The binder covered a largely acidic surface on a phage tail protein from an unclassified Cellvibrio. This surface was built from strands and their neighboring loops, with a few nonpolar side chains among the carboxylates. The binder, a 90-residue minibinder, laid two helices across it.

Target sequence, possibly one domain of the protein: MALAKMQALATFLINQKLFAAEQFDYWMENGASEYSGKREGNGYVICRFRYDAVFDVERYSQDASDFLVMVSIWLMENDGKRTEQDLPMPEWDVTPLDDSTTDVQVKISFDEDITIVPDDSGKILYRGNRYSVAPAVITDASKVGVGDTQQRPTDHPYERPAN

Starting binder: NDDEAKVDAMFDAFKKKVMKEFKKIAEKILALKNAVKAAGGDDAAEILAILDAIQEKVRKAKKATQKQIREDKEEEKAKVRALKQLIKNQ

Computed backbone of the complex, before any changes:
Amino acid sequence: MALAKMQALATFLINQKLFAAEQFDYWMENGASEYSGKREGNGYVICRFRYDAVFDVERYSQDASDFLVMVSIWLMENDGKRTEQDLPMPEWDVTPLDDSTTDVQVKISFDEDITIVPDDSGKILYRGNRYSVAPAVITDASKVGVGDTQQRPTDHPYERPAN
Amino acid sequence: NDDEAKVDAMFDAFKKKVMKEFKKIAEKILALKNAVKAAGGDDAAEILAILDAIQEKVRKAKKATQKQIREDKEEEKAKVRALKQLIKNQ
């Protein structure tokens, strides 16, 4: 699933039931990809995708600090490599509307690997074989330390149209 | 790439500036609402209703402006990508 971290945080926030669906919106900005081709498990990391996710709650009726704490804890538990990825701190905008409601917005940068896995019915043709976008299956525990902190784009082959 | 990152930085800085002005307006409206509540009087409810309507118009303008800035940024990035591809094909 593309933009998996943004979607996961959005789903988490929705599931907290602290606002109505019409109060909440989220979207991606500033998306950028860096090509790879690195083998991972049964598939390939085709690119690394960095983007800004924006989460917006209008007329939030709870304490805005609760929202900030929930997002912060989720990031600590579900996106622990942020410092290694050199991602900036979340950017908060909180605007009081009256005694009990605020408009709350946060911008959170994410960095995700986009992987393809073998799939005979897949829509993606790569080096003569069929694939689909999905998380790679890693079946060997000795691969836990495979080089996600050591990747350098300088060995990434660029692709051009076949002639 | 570096050129698209420069466009992102420019529009993000502009967005921050514009959103800061909307925040100042929102804070002024809230301060006025609080002052009317504290003063009371026979016209307080009518004045608060007017301020609520103004607040809603400002909130809608803020959202529309934020959306327009986002769309303009993506349009500019698309132009940068198209130009870069043209140069690369030469």

All structures and binding outcomes here were computational predictions, not measurements, and only experiments could confirm them. Each candidate was made from the running best and compared with it. Mutations always refer to the binder.

## Candidate 1: K15E

K15E, in helix 1, was favored by the calculation. The lysine had formed a salt bridge with target E29, and the glutamate put a negative charge beside that same residue. Trading attraction for likely repulsion would normally be costly, so these contacts did not explain the gain. The candidate became the running best.

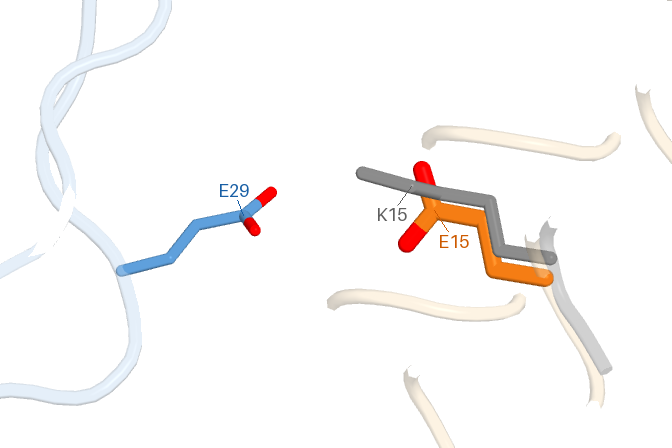
K15E near target E29, with the old side chain in gray, the new one in orange and target residues in blue. Only one of the repeated predictions is pictured each time, with dashes for its possible hydrogen bonds; some don't hold up in repeat predictions, and the text doesn't count them.

## Candidate 2: K62S

With K62S in helix 2, predicted affinity decreased sharply. The lysine had paired with target D93, whereas the serine variant could not be placed reliably on the target. Serine is short and neutral, so the lost reach and charge were plausible causes.

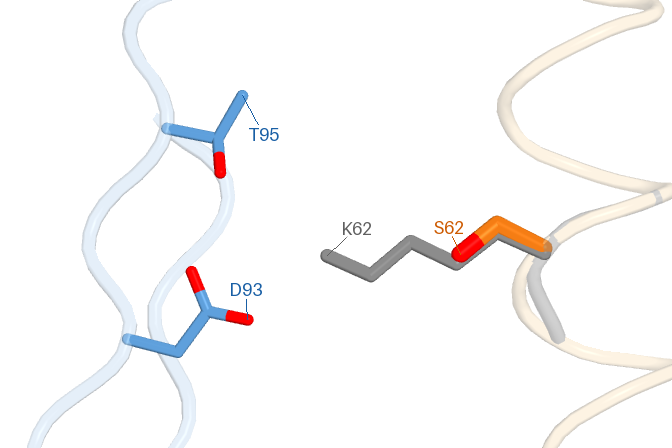
K62S, with the variant overlaid on the earlier design's pose, beside target D93 and T95.

## Candidate 3: K23E/Q55R

K23E/Q55R ranked far worse. In helix 1, K23 had made a salt bridge with target D93 and a hydrogen bond to the backbone of target V94. In helix 2, Q55 had rested against target L97 and hydrogen-bonded to its backbone. The variant had no dependable modelled position on the target. A glutamate facing D93 was a likely liability, but the larger arginine at 55 could also have contributed.

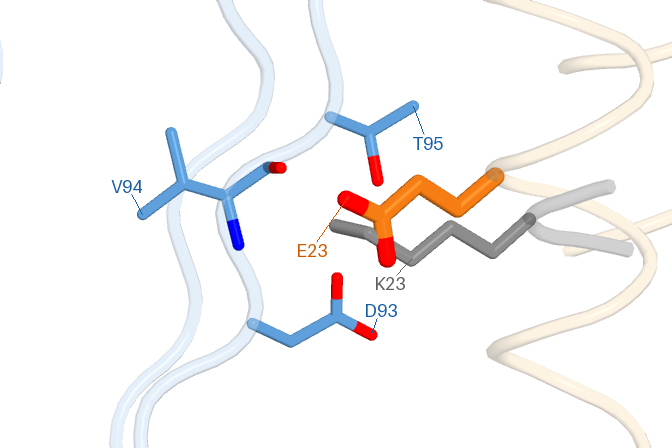
K23E with target D93, V94 and T95.

## Candidate 4: K23R/K37E

Computed binding went down with K23R/K37E, both in helix 1. Arginine kept the positive charge but only grazed target D93, V94 and T95, losing the lysine's salt bridge and backbone hydrogen bond. Position 37 gave up its faint contact with target D98 and D99, while binder K62 gained a hydrogen bond to target T95. Lysine's compact tip may have fitted position 23 better than arginine's broad one, though K37E clouded that inference.

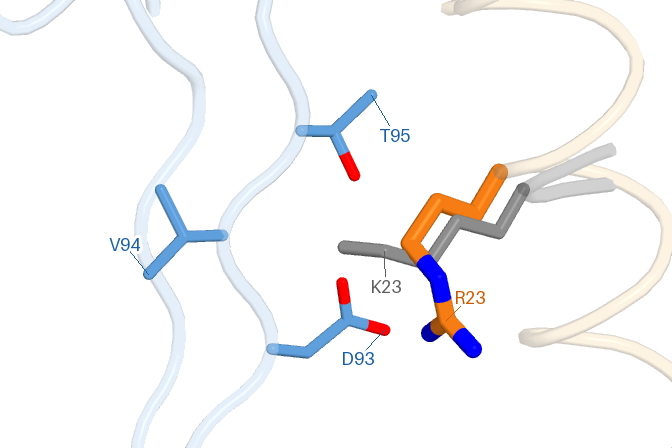
K23R alongside target D93, V94 and T95.

## Candidate 5: V18I/Q66M

The calculation strongly disfavored V18I/Q66M. Position 18, in helix 1, had no lasting contact with the target in either form. In helix 2, Q66 had hydrogen-bonded to target Q105, and methionine, lacking an amide, lost that contact. Also gone were binder K33's hydrogen bond to the target L97 backbone and the salt bridges from binder R59 and K62 to target D103 and D93, respectively. The glutamine may have helped align this region, but its effect was not separated from V18I.

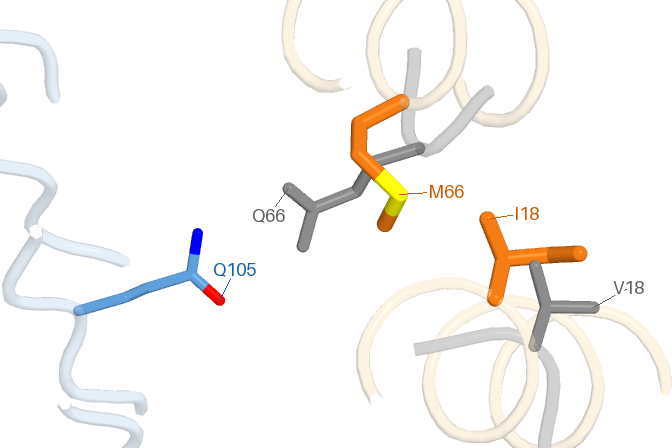
Q66M and V18I, with target Q105.

## Candidate 6: D8E/K62R

D8E/K62R ranked worse. Position 8, in helix 1, still lay against target N30, but arginine at 62 paired with target D56 instead of D93. Binder K63 switched from target D56 to D25, and binder R59 lost target L97 and D103 while settling against E58. Together with K62S, this suggested that the link to D93 mattered more than charge alone, although D8E might have shared the blame.

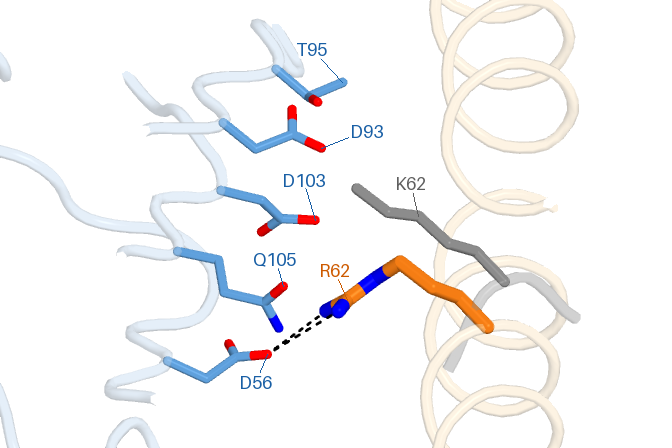
K62R among target D56, D93, T95, D103 and Q105.

## Candidate 7: A45K/L51I

Predicted affinity increased with A45K/L51I. Neither of these helix 2 positions engaged the target consistently, before or after, and binder R59 lost its salt bridge with target E58. An effect within the binder's own fold was possible, but the contacts offered no explanation. Both mutations joined K15E in the running best.

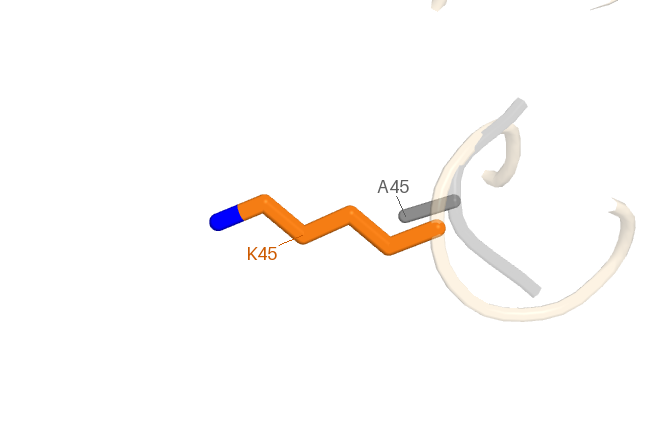
A45K, with no target residue near enough to be drawn.

## Candidate 8: R59K

R59K, in helix 2, sent computed binding steeply down. The binder's arginine had formed a salt bridge with target D103 and nestled against target L97 and the target's own R59, despite their shared charge. With lysine, the prediction gave no trustworthy placement. Since the charge was unchanged, arginine's flat guanidinium group, which can both stack and donate hydrogen bonds, probably made the difference.

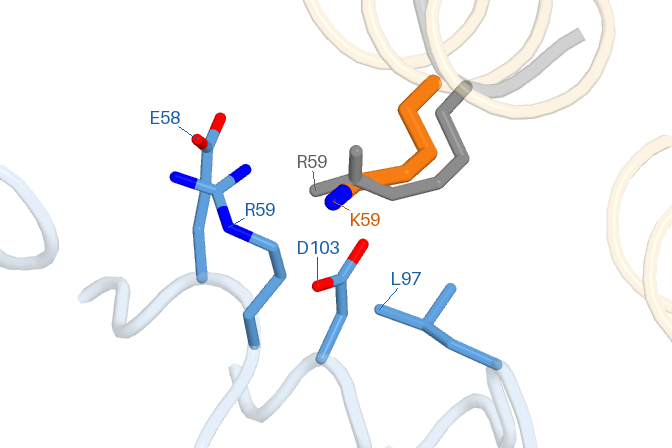
R59K with target E58, R59, L97 and D103.

## Candidate 9: E56Q/R70E

E56Q/R70E, both in helix 2, was disfavored by the calculation. Neutralizing E56 removed its salt bridge with target R59. Binder R70 had leaned on target W27 and E29; glutamate left W27 and pressed against the similarly charged E29, though it hydrogen-bonded to the backbone of target N30. Binder D8 and D12 lost their contacts with N30, while binder R59 regained its salt bridge with target E58. Either charge change could have driven the decline.

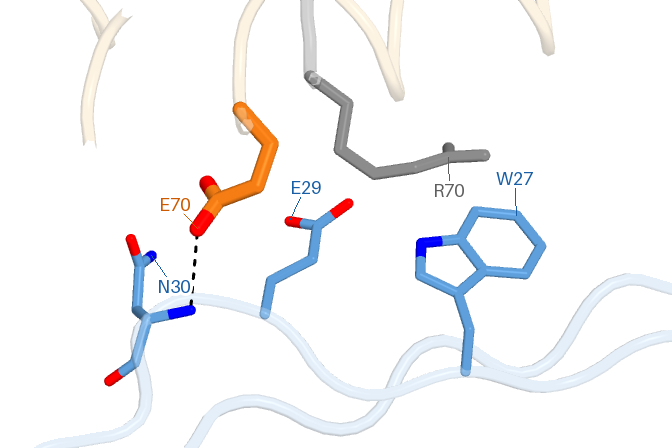
R70E beside target W27, E29 and N30.

## Candidate 10: K63E

K63E caused a large decrease in predicted affinity. This helix 2 lysine had paired with target D56 and lain along target E58, and the variant's position on the target became uncertain. The reversal likely replaced attraction with repulsion from both acids.

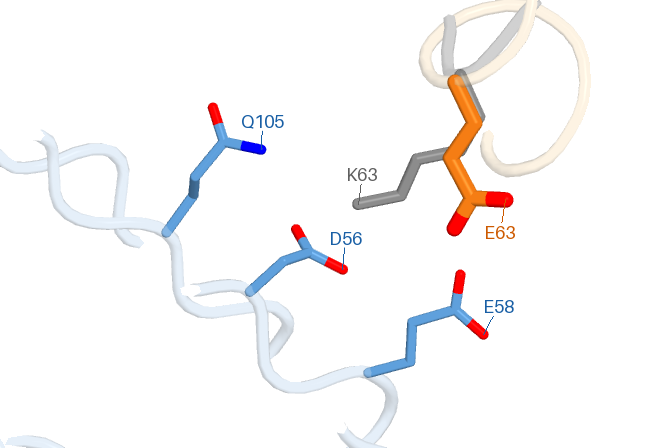
K63E, with the variant superimposed on the earlier design's pose, near target D56, E58 and Q105.

## Candidate 11: D12H/R70I

D12H/R70I ranked much worse. In helix 1, D12 had sat near the acidic target residues E29 and D52, but it had also hydrogen-bonded to target N30 and paired with target K107. Histidine merely brushed target E91 and K107. Isoleucine at 70 kept contact with E29 but not W27, and binder K73 lost its salt bridge to E29. New salt bridges, including binder E15 with K107, evidently did not compensate. The pairing left each mutation's share unresolved.

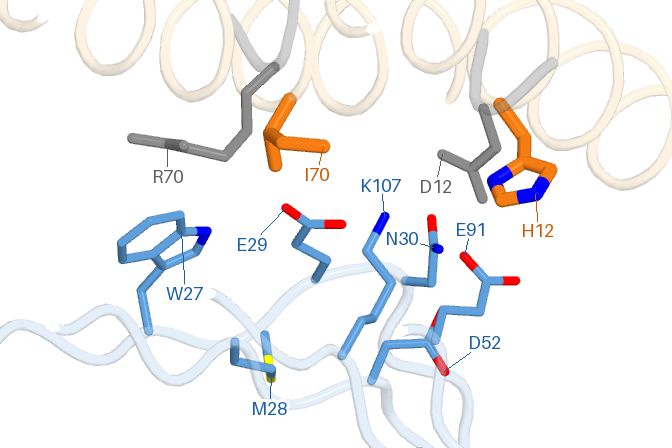
D12H and R70I with target W27, M28, E29, N30, D52, E91 and K107.

## Candidate 12: D8Y/R59S

For D8Y/R59S, computed binding went down. Tyrosine only skimmed target N30, where aspartate had sat closely. Serine hydrogen-bonded to target D103 but lost the arginine's salt bridge and its contacts with target R59 and L97. The binder moved, dropping D12's hydrogen bond to N30 and forming other salt bridges, including binder K60 with target E58. That resettling may have softened the loss relative to R59K, though D8Y complicated the comparison.

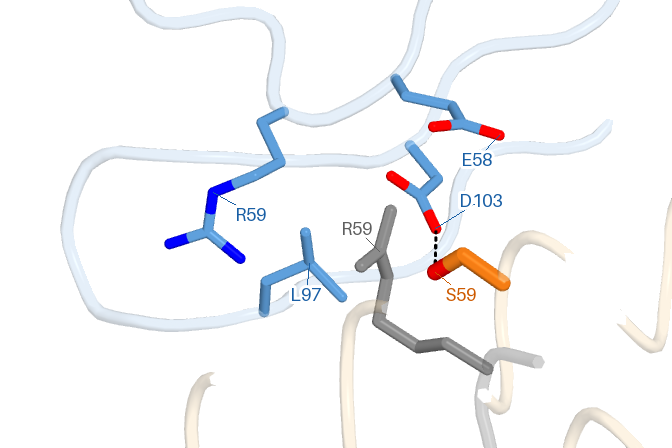
R59S facing target E58, R59, L97 and D103.

## Candidate 13: D8M/L30Y

Predicted affinity decreased with D8M/L30Y, both in helix 1. Methionine maintained the contact with target N30. Leucine had rested on target P96 and D98, and the larger tyrosine reached L97 as well, but binder D12 lost its salt bridge with target K107. Broader coverage thus brought no net benefit, and the cost could not be assigned to either mutation.

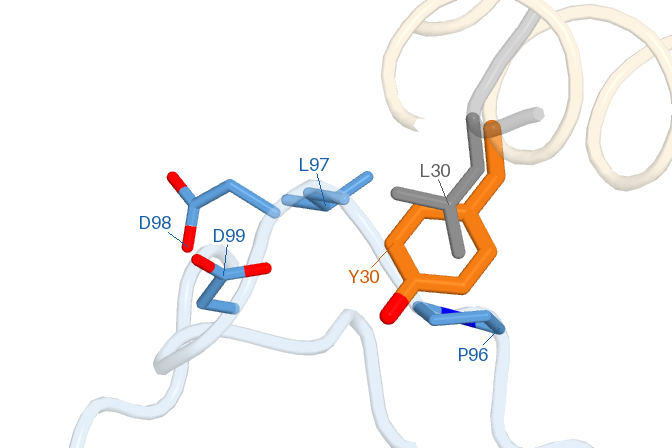
L30Y with target P96, L97, D98 and D99.

## Candidate 14: R59T/R70W

The calculation disfavored R59T/R70W. Threonine hydrogen-bonded to target D103 and touched E58, but lost target R59 and L97. Tryptophan at 70 met target E29 without keeping W27. The binder again changed position, with its D8 and D12 leaving target N30 and its K60 pairing with target E58. The resemblance to the serine variant suggested that small hydroxyl side chains only partly replaced arginine at 59, although R70W could also have been costly.

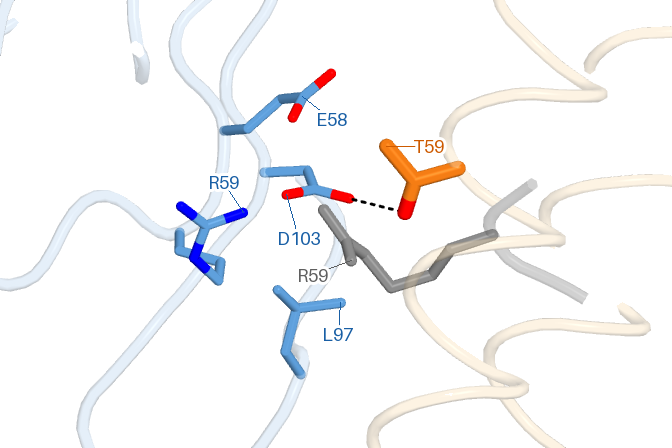
R59T near target E58, R59, L97 and D103.

## Candidate 15: R70I

R70I alone ranked far worse. Isoleucine lay against target W27 and E29, as arginine had, and binder R59 even regained its salt bridge with target E58. The contacts therefore did not account for the size of the drop. Positive charge near E29 may have mattered, as every replacement at 70 removed it, but the milder decline of the glutamate-containing candidate argued against charge being the whole explanation.

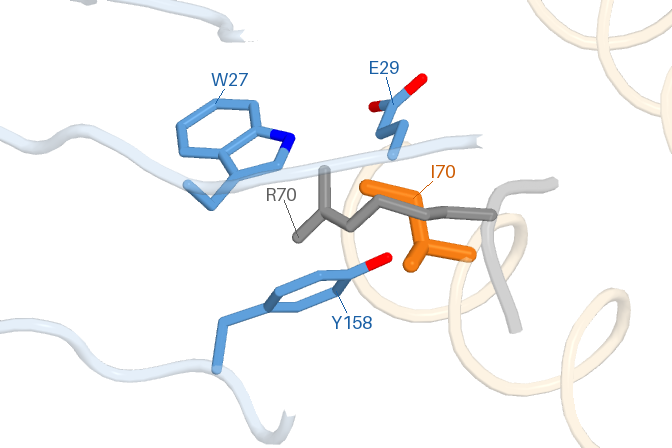
R70I with target W27, E29 and Y158.

## Candidate 16: K24P/K79Q

Computed binding went up with K24P/K79Q. Neither position 24 in helix 1 nor position 79 in helix 2 made persistent contact with the target in either design, and a salt bridge between binder K37 and target D99 disappeared. Proline can bend a helix and might have adjusted the neighboring K23, but the contacts left the gain unexplained. Both mutations were kept.

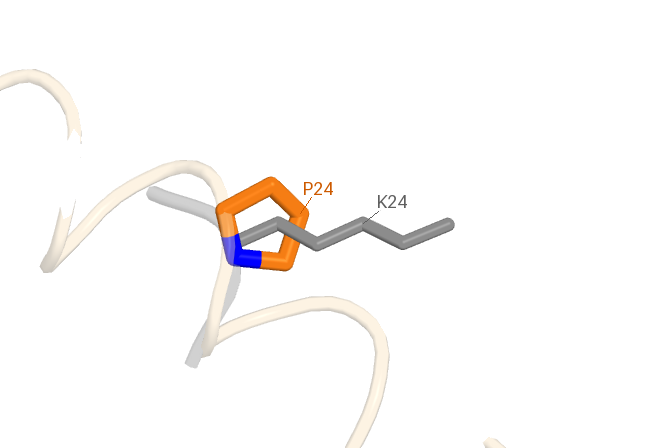
K24P, with the old binder overlaid on the new pose and no target residue close enough to show.

## The resulting design and its interface

The overall best carried K15E/K24P/A45K/L51I/K79Q. It ranked far better than the starting binder, and its interface was predicted with confidence.

Final binder: NDDEAKVDAMFDAFEKKVMKEFKPIAEKILALKNAVKAAGGDDAKEILAIIDAIQEKVRKAKKATQKQIREDKEEEKAQVRALKQLIKNQ

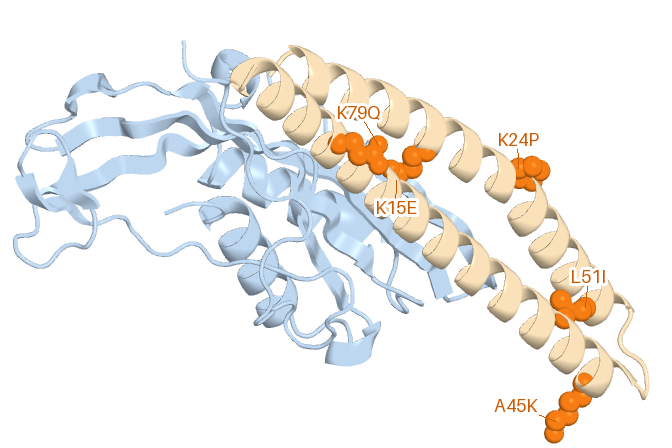
The whole final complex, with the target in pale blue, the binder in pale orange and side chains that differ from the start as orange spheres.

The predictions favored positive side chains of particular shapes facing the target's acids. Single mutations gave the clearest support for binder K62 at target D93, K63 at D56 and E58, R59 at D103 and L97, and R70 at W27 and E29, where it formed a salt bridge with E29 in the final model.

Paired mutations gave weaker support for lysine at 23, glutamine at 55 and 66 for hydrogen bonding, leucine at 30 against the target's P96 region, and aspartate at 8 beside N30. The same held for the binder's acids D12 and E56, opposite target K107 and R59. Binder K16, K33 and K73 also contacted the target but were never varied.

The calculations argued against removing or reversing the central positive charges, and against treating lysine and arginine as interchangeable. They did not favor positive charge everywhere, since glutamate ranked above lysine at 15. The other gains came from positions away from the target, so the favored approach was to preserve the central contacts and explore the residues around them.